# Nanobody variants against a PaaI family thioesterase from Phascolarctobacterium

Target: MMTNEEIKIYLNERCLANEFAKNCGMRIEAVKEHGIVMSMPITKALTNIYGIAHGGSLTTLADTCIGLTCFVFGKRVVTINMTMNFLKGLKEGERAVATSKILHKGHSTFMGEAVITNAAGELMAKCSGTFFVIGENKDLTEHW

Starting nanobody, numbered sequentially: EVQLVESGGGLVQAGGSLRLSCVASGISIDDSIMAWYRQPPGNERDWVATIWVDVIFYADSVKGRFTVSRDNAKNTLYLQMNSLEPEDTATYYCWDQEEDIWGQGTLVTVSS

Predicted structure:
């Protein structure tokens, strides 16, 4: 029976240790009931031609945030679909903060959303998506 | 129905401390994204700090001097302000991101 702090450490050390996550600089900041908070610095490598966060960079953050939330439910998932609304640009040097919640927990699918804000909490983008269960996470028992 | 009410402002000498409170009603602040902002006289509203669950980001100008905390049992957000400077003089507002609501503000005046 892991605490939220132990789950945060587990996610950072085991789930975000891969090269893609490291290159994006994604981190788990907090774990809460049915959701997590992640952040990602907007480095030059993550900007588009206008010098703001590339839409794909924010999509990566949102996808990872919701997918790892499913992982804390004890399920390994793959993405079926995602819809992103980009509302305001994040500049190089800012930090994107994603906060997820699970809207529907089914046997074979999860529906979730994430809001992406800047460090001040202003809304920058919103994501919803559907995820397909492909197996169990044997390292975690369903936490929630 | 949904309401945020700040209190604890006042006049304080430079170097002093104040603790502001933001009491919420009509919503639970448990794990909400909440922030403190301030509006110096004659200026635009500036961001001070934002809390997600138990992680807090601070504006550079207040890091190390200001601390945010949350008491879920009292449905209250706090801002502890230490080592106050005249530049901290402002009306301080709390903000809830989900409902996009603001309190009425509490005035802090820091004298030299």
């Amino acid at each position: 029976m892991m605490t939220n702090e132990e789950i945060k450490i587990y996610l950072n050390e085991r789930c975000l240790a891969n090269e893609f996550a490291k290159n994006c600089g994604m981190r788990i900041e907090a774990v809460k009931e049915h959701g997590i908070v992640m952040s990602m610095p907007i480095t030059k490598a993550l900007t588009n031609i206008y010098g703001i966060a590339h839409g794909g960079s924010l999509t990566t953050l949102a996808d990872t945030c919701i997918g790892l939330t499913c992982f804390v439910f004890g399920k390994r998932v793959v993405t079926i679909n995602m819809t992103m609304n980009f509302l305001k640009g994040l500049k190089e040097g800012e930090r994107a903060v994603a906060t997820s919640k699970i809207l529907h927990k089914g046997h074979s699918t999860f529906m979730g959303e994430a809001v992406i804000t800047n460090a001040a909490g202003e809304l920058m983008a919103k994501c919803s998506g559907t995820f397909f269960v492909i197996g169990e996470n044997k390292d975690l028992t369903e936490h929630w | 129905e949904v309401q945020l009410v700040e209190s604890g402002g006042g006049l304080v000498q430079a170097g002093g401390s104040l603790r502001l409170s933001c009491v919420a009603s009509g919503i639970s602040i448990d794990d909400s994204i909440m922030a403190w902002y301030r509006q110096p006289p004659g200026n635009e509203r500036d961001w001070v700090a934002t809390i997600w669950v138990d992680v807090i980001f601070y504006a550079d100008s207040v890091k190390g001097r200001f601390t945010v905390s949350r008491d879920n049992a009292k449905n209250t957000l706090y801002l502890q302000m230490n080592s106050l400077e005249p530049e901290d003089t402002a009306t301080y507002y709390c903000w809830d991101q989900e409902e996009d609501i603001w309190g009425q503000g509490t005035l802090v005046t820091v004298s030299s």

All structures and binding effects described here were computed rather than measured.

## 1. I29L/W52L

Binder I29 (CDR1) had no stable target contact, whereas W52 (CDR2) packed against target V37, V97, A119 and G121. The pair was predicted to be deleterious, and the starting design remained the parent sequence. L52 retained only V37, probably giving up aromatic packing without adequate compensation.

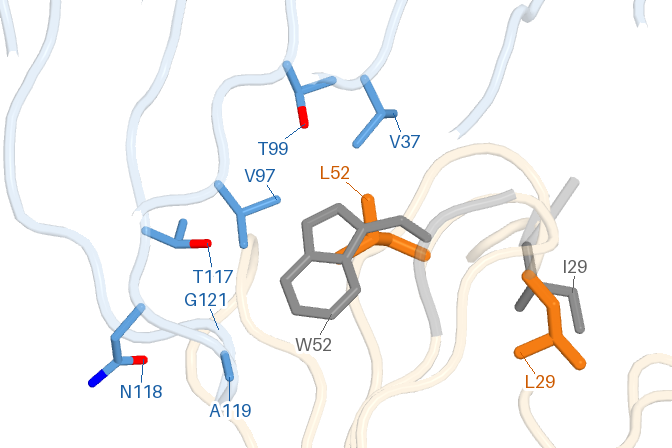
W52L/I29L near target V37, V97, A119 and G121, with old side chains gray, new ones orange and target residues blue. Dashes in these pictures mark polar contacts in a single prediction; the text goes by what most predictions agree on, which may be fewer bonds.

## 2. D31N/I33L/F57L

In CDR1, D31 contacted target K32, and I33 grazed target T99 and G121; F57 (CDR2) lay against target R95, V97 and A119. These mutations were expected to reduce affinity sharply and were discarded. No reliable binding mode emerged, possibly because leucine could not replace the flat ring.

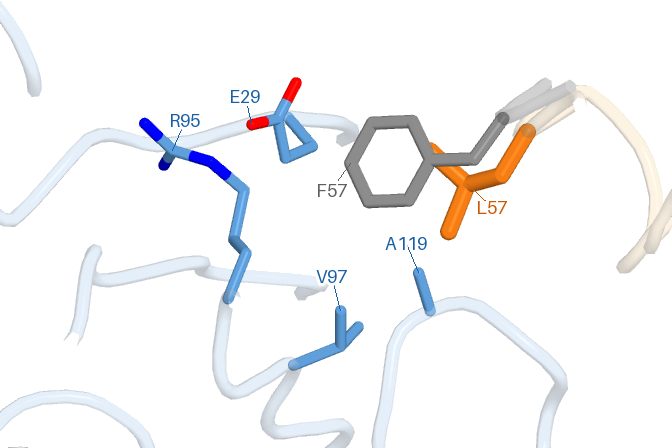
F57L beside target R95, V97 and A119.

## 3. W52Q/W95D

Both replaced tryptophans touched target G121, W52 from CDR2 and W95 from CDR3. Predicted to be strongly deleterious, the variant was dropped. It could not be placed reliably, perhaps because two large nonpolar surfaces disappeared together.

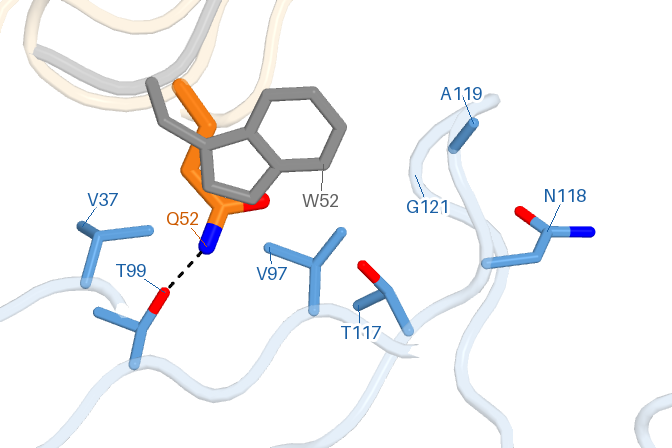
W52Q beside target V37, V97, A119 and G121.

## 4. I33E/T50S

Binder I33 lay at the edge of the interface, while T50 (CDR2) packed against target A120 and hydrogen-bonded to its backbone. A large loss of affinity was expected, so neither mutation was kept. The binding mode became uncertain; a partly buried charge or the missing threonine methyl could have been responsible.

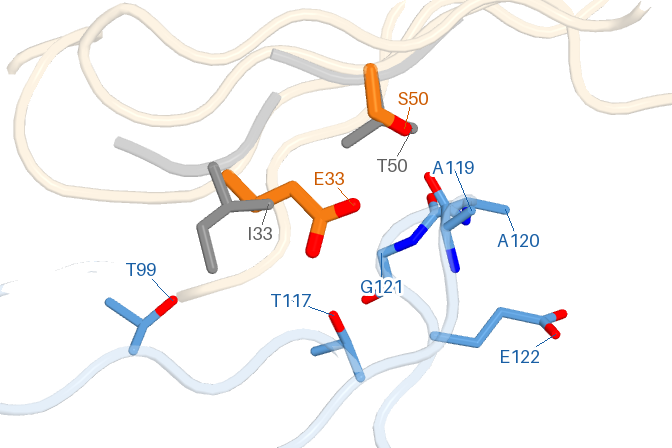
I33E/T50S laid onto the earlier pose, near target T99, A120 and G121.

## 5. V53A/Q97R

Binder V53 (CDR2) rested on target A30 and K32, and Q97 (CDR3) brushed target T117, G121 and L123. The combination was predicted to be highly deleterious and was rejected. No dependable complex was obtained. Alanine may have underfilled its site, or arginine crowded another.

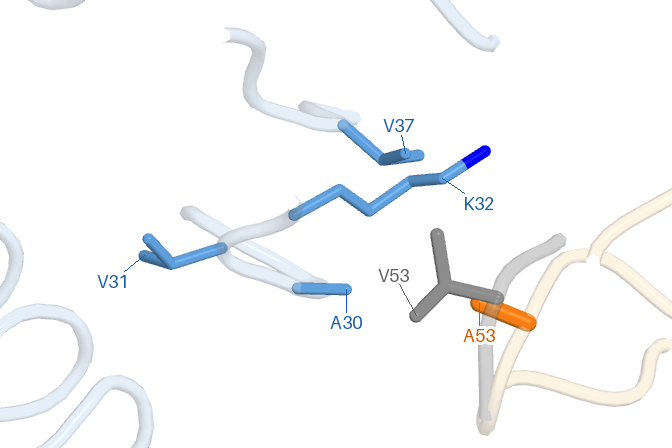
V53A beside target A30, K32 and V37.

## 6. A35G/V53D

Binder A35 (CDR1) lightly touched target A120, and V53 supplied packing against target A30 and K32. This variant was expected to reduce affinity greatly and was set aside. The nanobody bound differently in the model, with D53 forming a salt bridge to target K101, an apparently poor substitute for the original nonpolar fit.

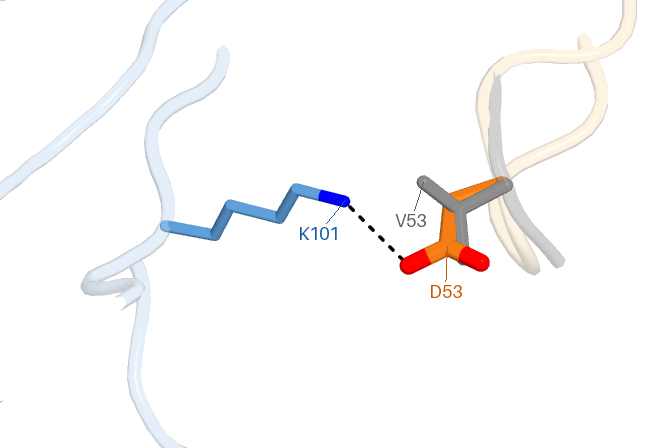
V53D and target K101, with the old binder laid onto the new pose.

## 7. S32Y/W52N

Binder S32 (CDR1) made no persistent contact, while W52 spanned target V37, V97, A119 and G121. The pair was predicted to be beneficial and became the parent sequence. N52 kept V37 and hydrogen-bonded to target T99; V53 also reached V37, although F57 lost target R95. Because Y32 made no lasting contact, the short, polar asparagine was the likelier contributor.

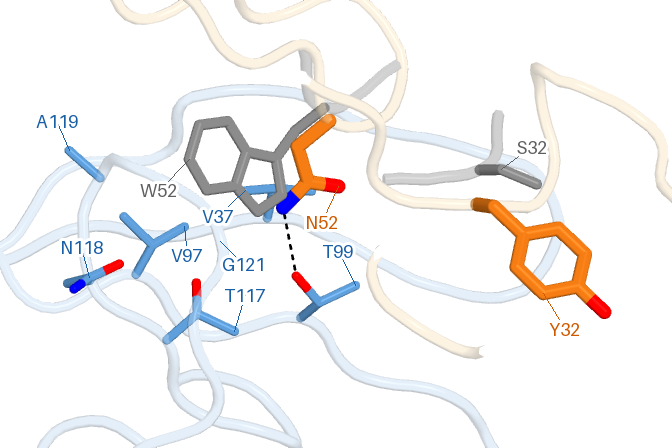
W52N/S32Y near target V37, V97 and T99.

## 8. N52L/F57Y

In CDR2, N52 engaged target V37 and T99, and F57 covered target V97 and A119. Affinity was expected to fall steeply, and the parent sequence was retained. The variant had no well-defined placement, plausibly because a leucine side chain cannot hydrogen-bond to T99.

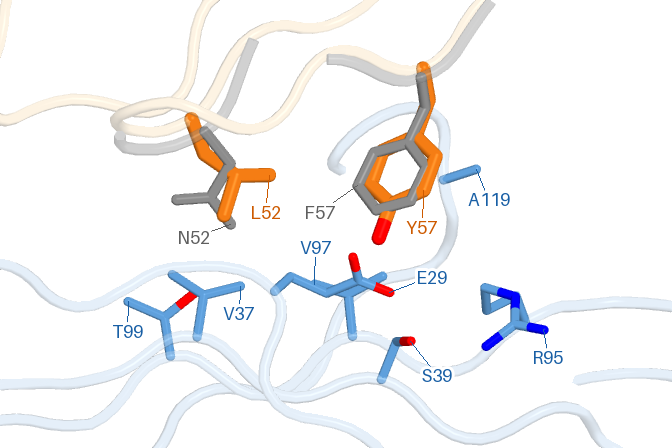
F57Y/N52L near target V37, V97, T99 and A119.

## 9. D54I/V55Y

Binder D54 skirted target E29 and A30, and its CDR2 neighbor V55 packed against E29. Together the mutations were predicted to be strongly deleterious and were abandoned. No credible binding mode remained, suggesting that the loop could not accommodate the added bulk or the loss of polarity.

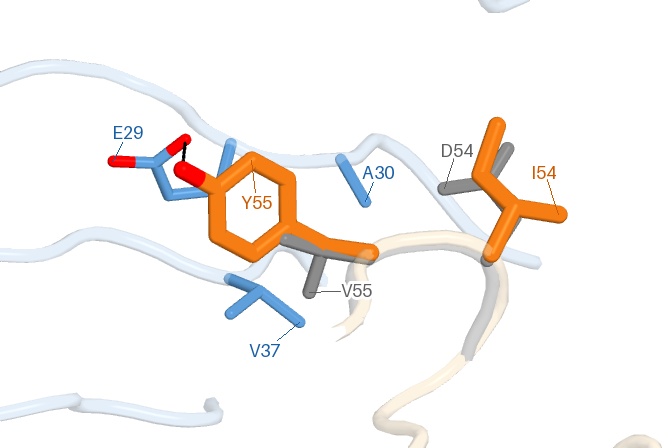
V55Y/D54I beside target E29, A30 and V37.

## 10. T50R/V53E

Binder T50 held target A120, while V53 touched target A30, K32 and V37. The variant was expected to reduce affinity markedly and was not kept. R50 hydrogen-bonded to target T117 and the backbone of N118 and A119, and E53 formed a salt bridge with K32. However, N52 exchanged V37 and T99 for a hydrogen bond to K32. That rearrangement, and the cost of desolvating two charges, may have outweighed the new bonds.

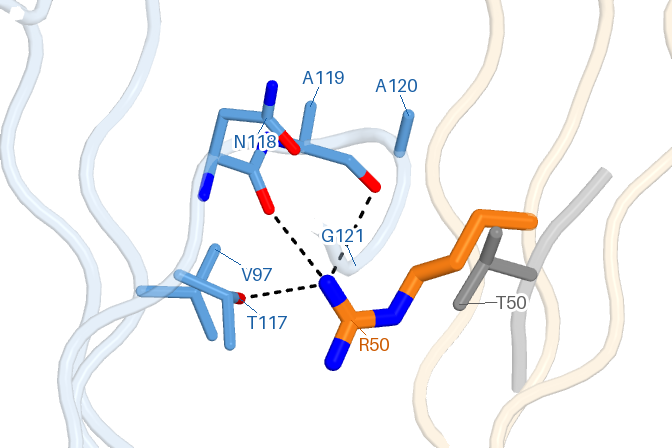
R50 from T50R near target T117, N118, A119 and A120.

## 11. I56T/D100N

Neither binder I56 (CDR2) nor D100 (CDR3) contacted the target consistently. Their replacement was predicted to be neutral, leaving the parent sequence in place. Both new residues stayed off the interface, which probably explained the tolerance, although V53 lost target V37.

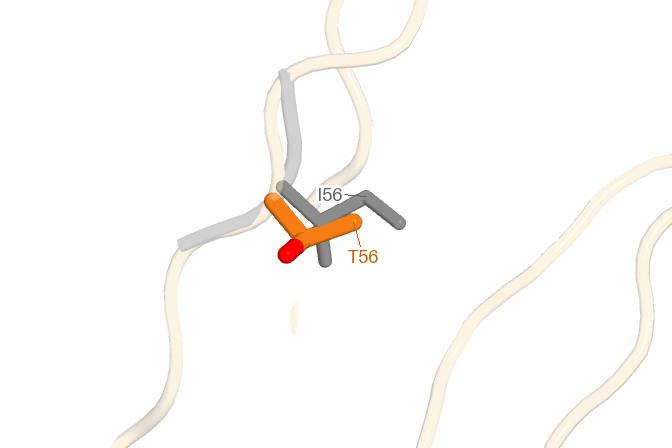
I56T, with no target residue close enough to be drawn.

## 12. A35V/D54W

Binder A35 and D54 made only glancing contacts, the former with target A120 and the latter with target E29 and A30. Enlarging both was predicted to be highly deleterious, and the variant was discarded. Its position on the target was unresolved, possibly through crowding at either site.

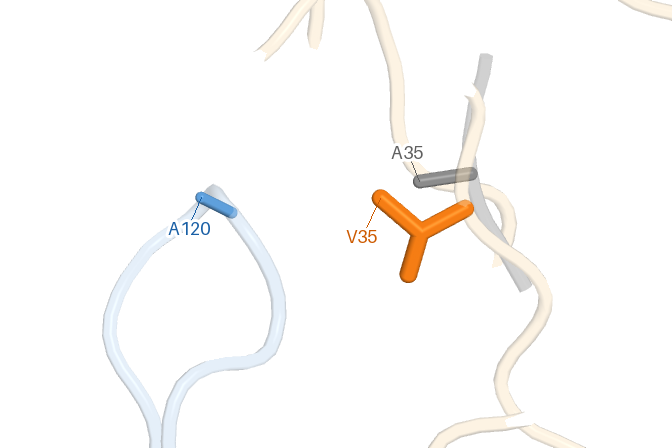
A35V beside target A120.

## 13. I29L/F57Y/E99D

Binder I29 and E99 (CDR3) lacked stable contacts, whereas F57 packed against target V97 and A119. Little change in affinity was expected, and the parent sequence stood. Y57 preserved both contacts, suggesting that either aromatic ring fitted. This pointed to N52L as the main liability in variant 8, and to W52L in variant 1.

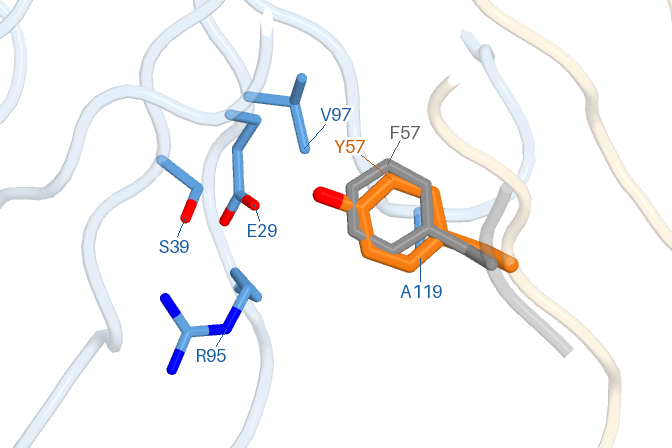
F57Y beside target R95, V97 and A119.

## 14. T50H/V53Q

Binder T50 hydrogen-bonded to the target A120 backbone, and V53 sat against target A30, K32 and V37. A severe reduction in affinity was expected, so the pair was rejected. No convincing complex formed. As earlier variants had suggested, these sites may have depended on compact, β-branched side chains.

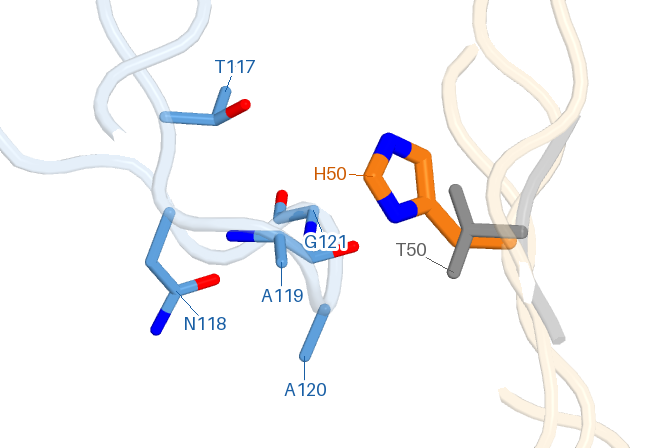
T50H near target A119, A120 and G121.

## 15. Y32S/D54N/V55L

Binder Y32 had no regular target partner, D54 grazed target E29 and A30, and V55 packed against E29. The variant was expected to enhance affinity and was adopted as the parent sequence. L55 reached target V97 as well as E29, while N54 remained peripheral. F57 regained target R95, binder E98 formed a salt bridge with target K101, and V53 lost target V37. Leucine's longer nonpolar reach was a plausible cause, though it was not tested alone.

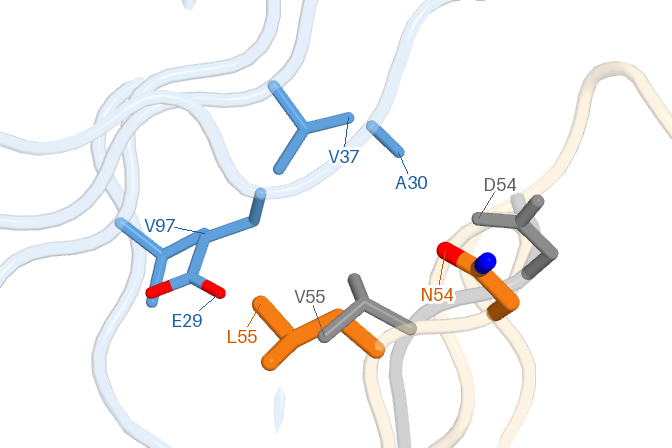
V55L/D54N beside target E29, A30 and V97.

## 16. L55D/F57L

Binder L55 and F57 both contacted target V97, with L55 also touching target E29 and F57 touching target R95 and A119. The mutations were predicted to be strongly deleterious and were dropped. No reliable placement was found. Aspartate would have brought negative charge near E29, while leucine again removed the aromatic ring.

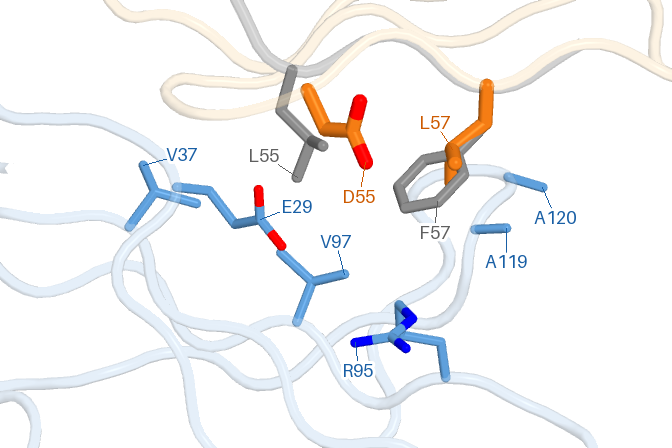
F57L/L55D laid onto the earlier pose, near target E29, R95, V97 and A119.

## 17. N54D/E99N

Binder N54 lightly touched target E29 and A30, and binder E99 had no lasting contact. This pair was predicted to be beneficial and was carried forward. Framework Y37 gained a hydrogen bond to the target A120 backbone, but D54 lay near the like-charged target E5, and N99 remained off the interface. The mutated residues' own contacts did not explain the gain.

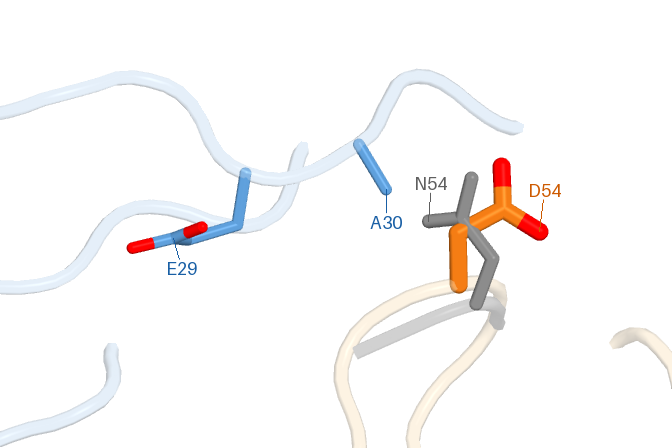
N54D beside target E29 and A30.

## Final design and target preferences

Variant 17 was the best overall and was expected to enhance affinity greatly over the starting design. With positions 32 and 54 restored, its net mutations were W52N/V55L/E99N, and its interface was modelled with confidence.

Final sequence: EVQLVESGGGLVQAGGSLRLSCVASGISIDDSIMAWYRQPPGNERDWVATINVDLIFYADSVKGRFTVSRDNAKNTLYLQMNSLEPEDTATYYCWDQENDIWGQGTLVTVSS

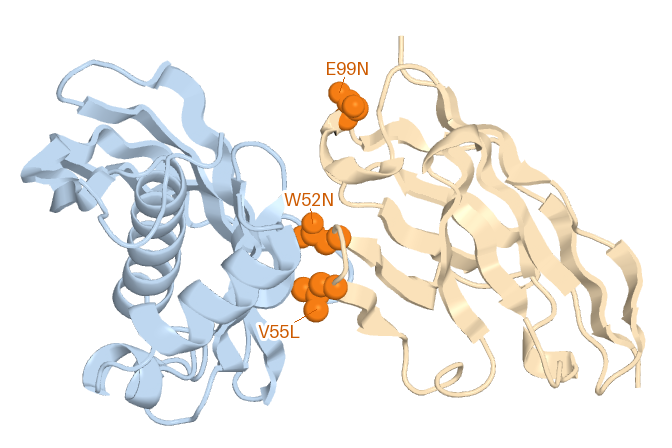
The final complex, with the target pale blue, the binder pale orange and side chains differing from the start as orange spheres.

The predictions favored a binder that covered the target's strand surface and adjoining A119–G121 loop, chiefly through CDR2. The preferred residues were threonine at binder position 50 for the A119/A120 backbone, asparagine at 52 for target V37 and T99, valine at 53 for target A30 and K32, leucine at 55 for target E29 and V97, and an aromatic ring at 57 for target V97 and A119. Binder Y37, W47 and W95 supported the loop, while D31 and E98 engaged target K32 and K101, respectively.

The predictions disfavored leucine at binder positions 52 and 57, bulk at 50 and 54, and acidic residues at 53 and 55, even where salt bridges formed. Because every variant combined mutations, these individual preferences remained inferences.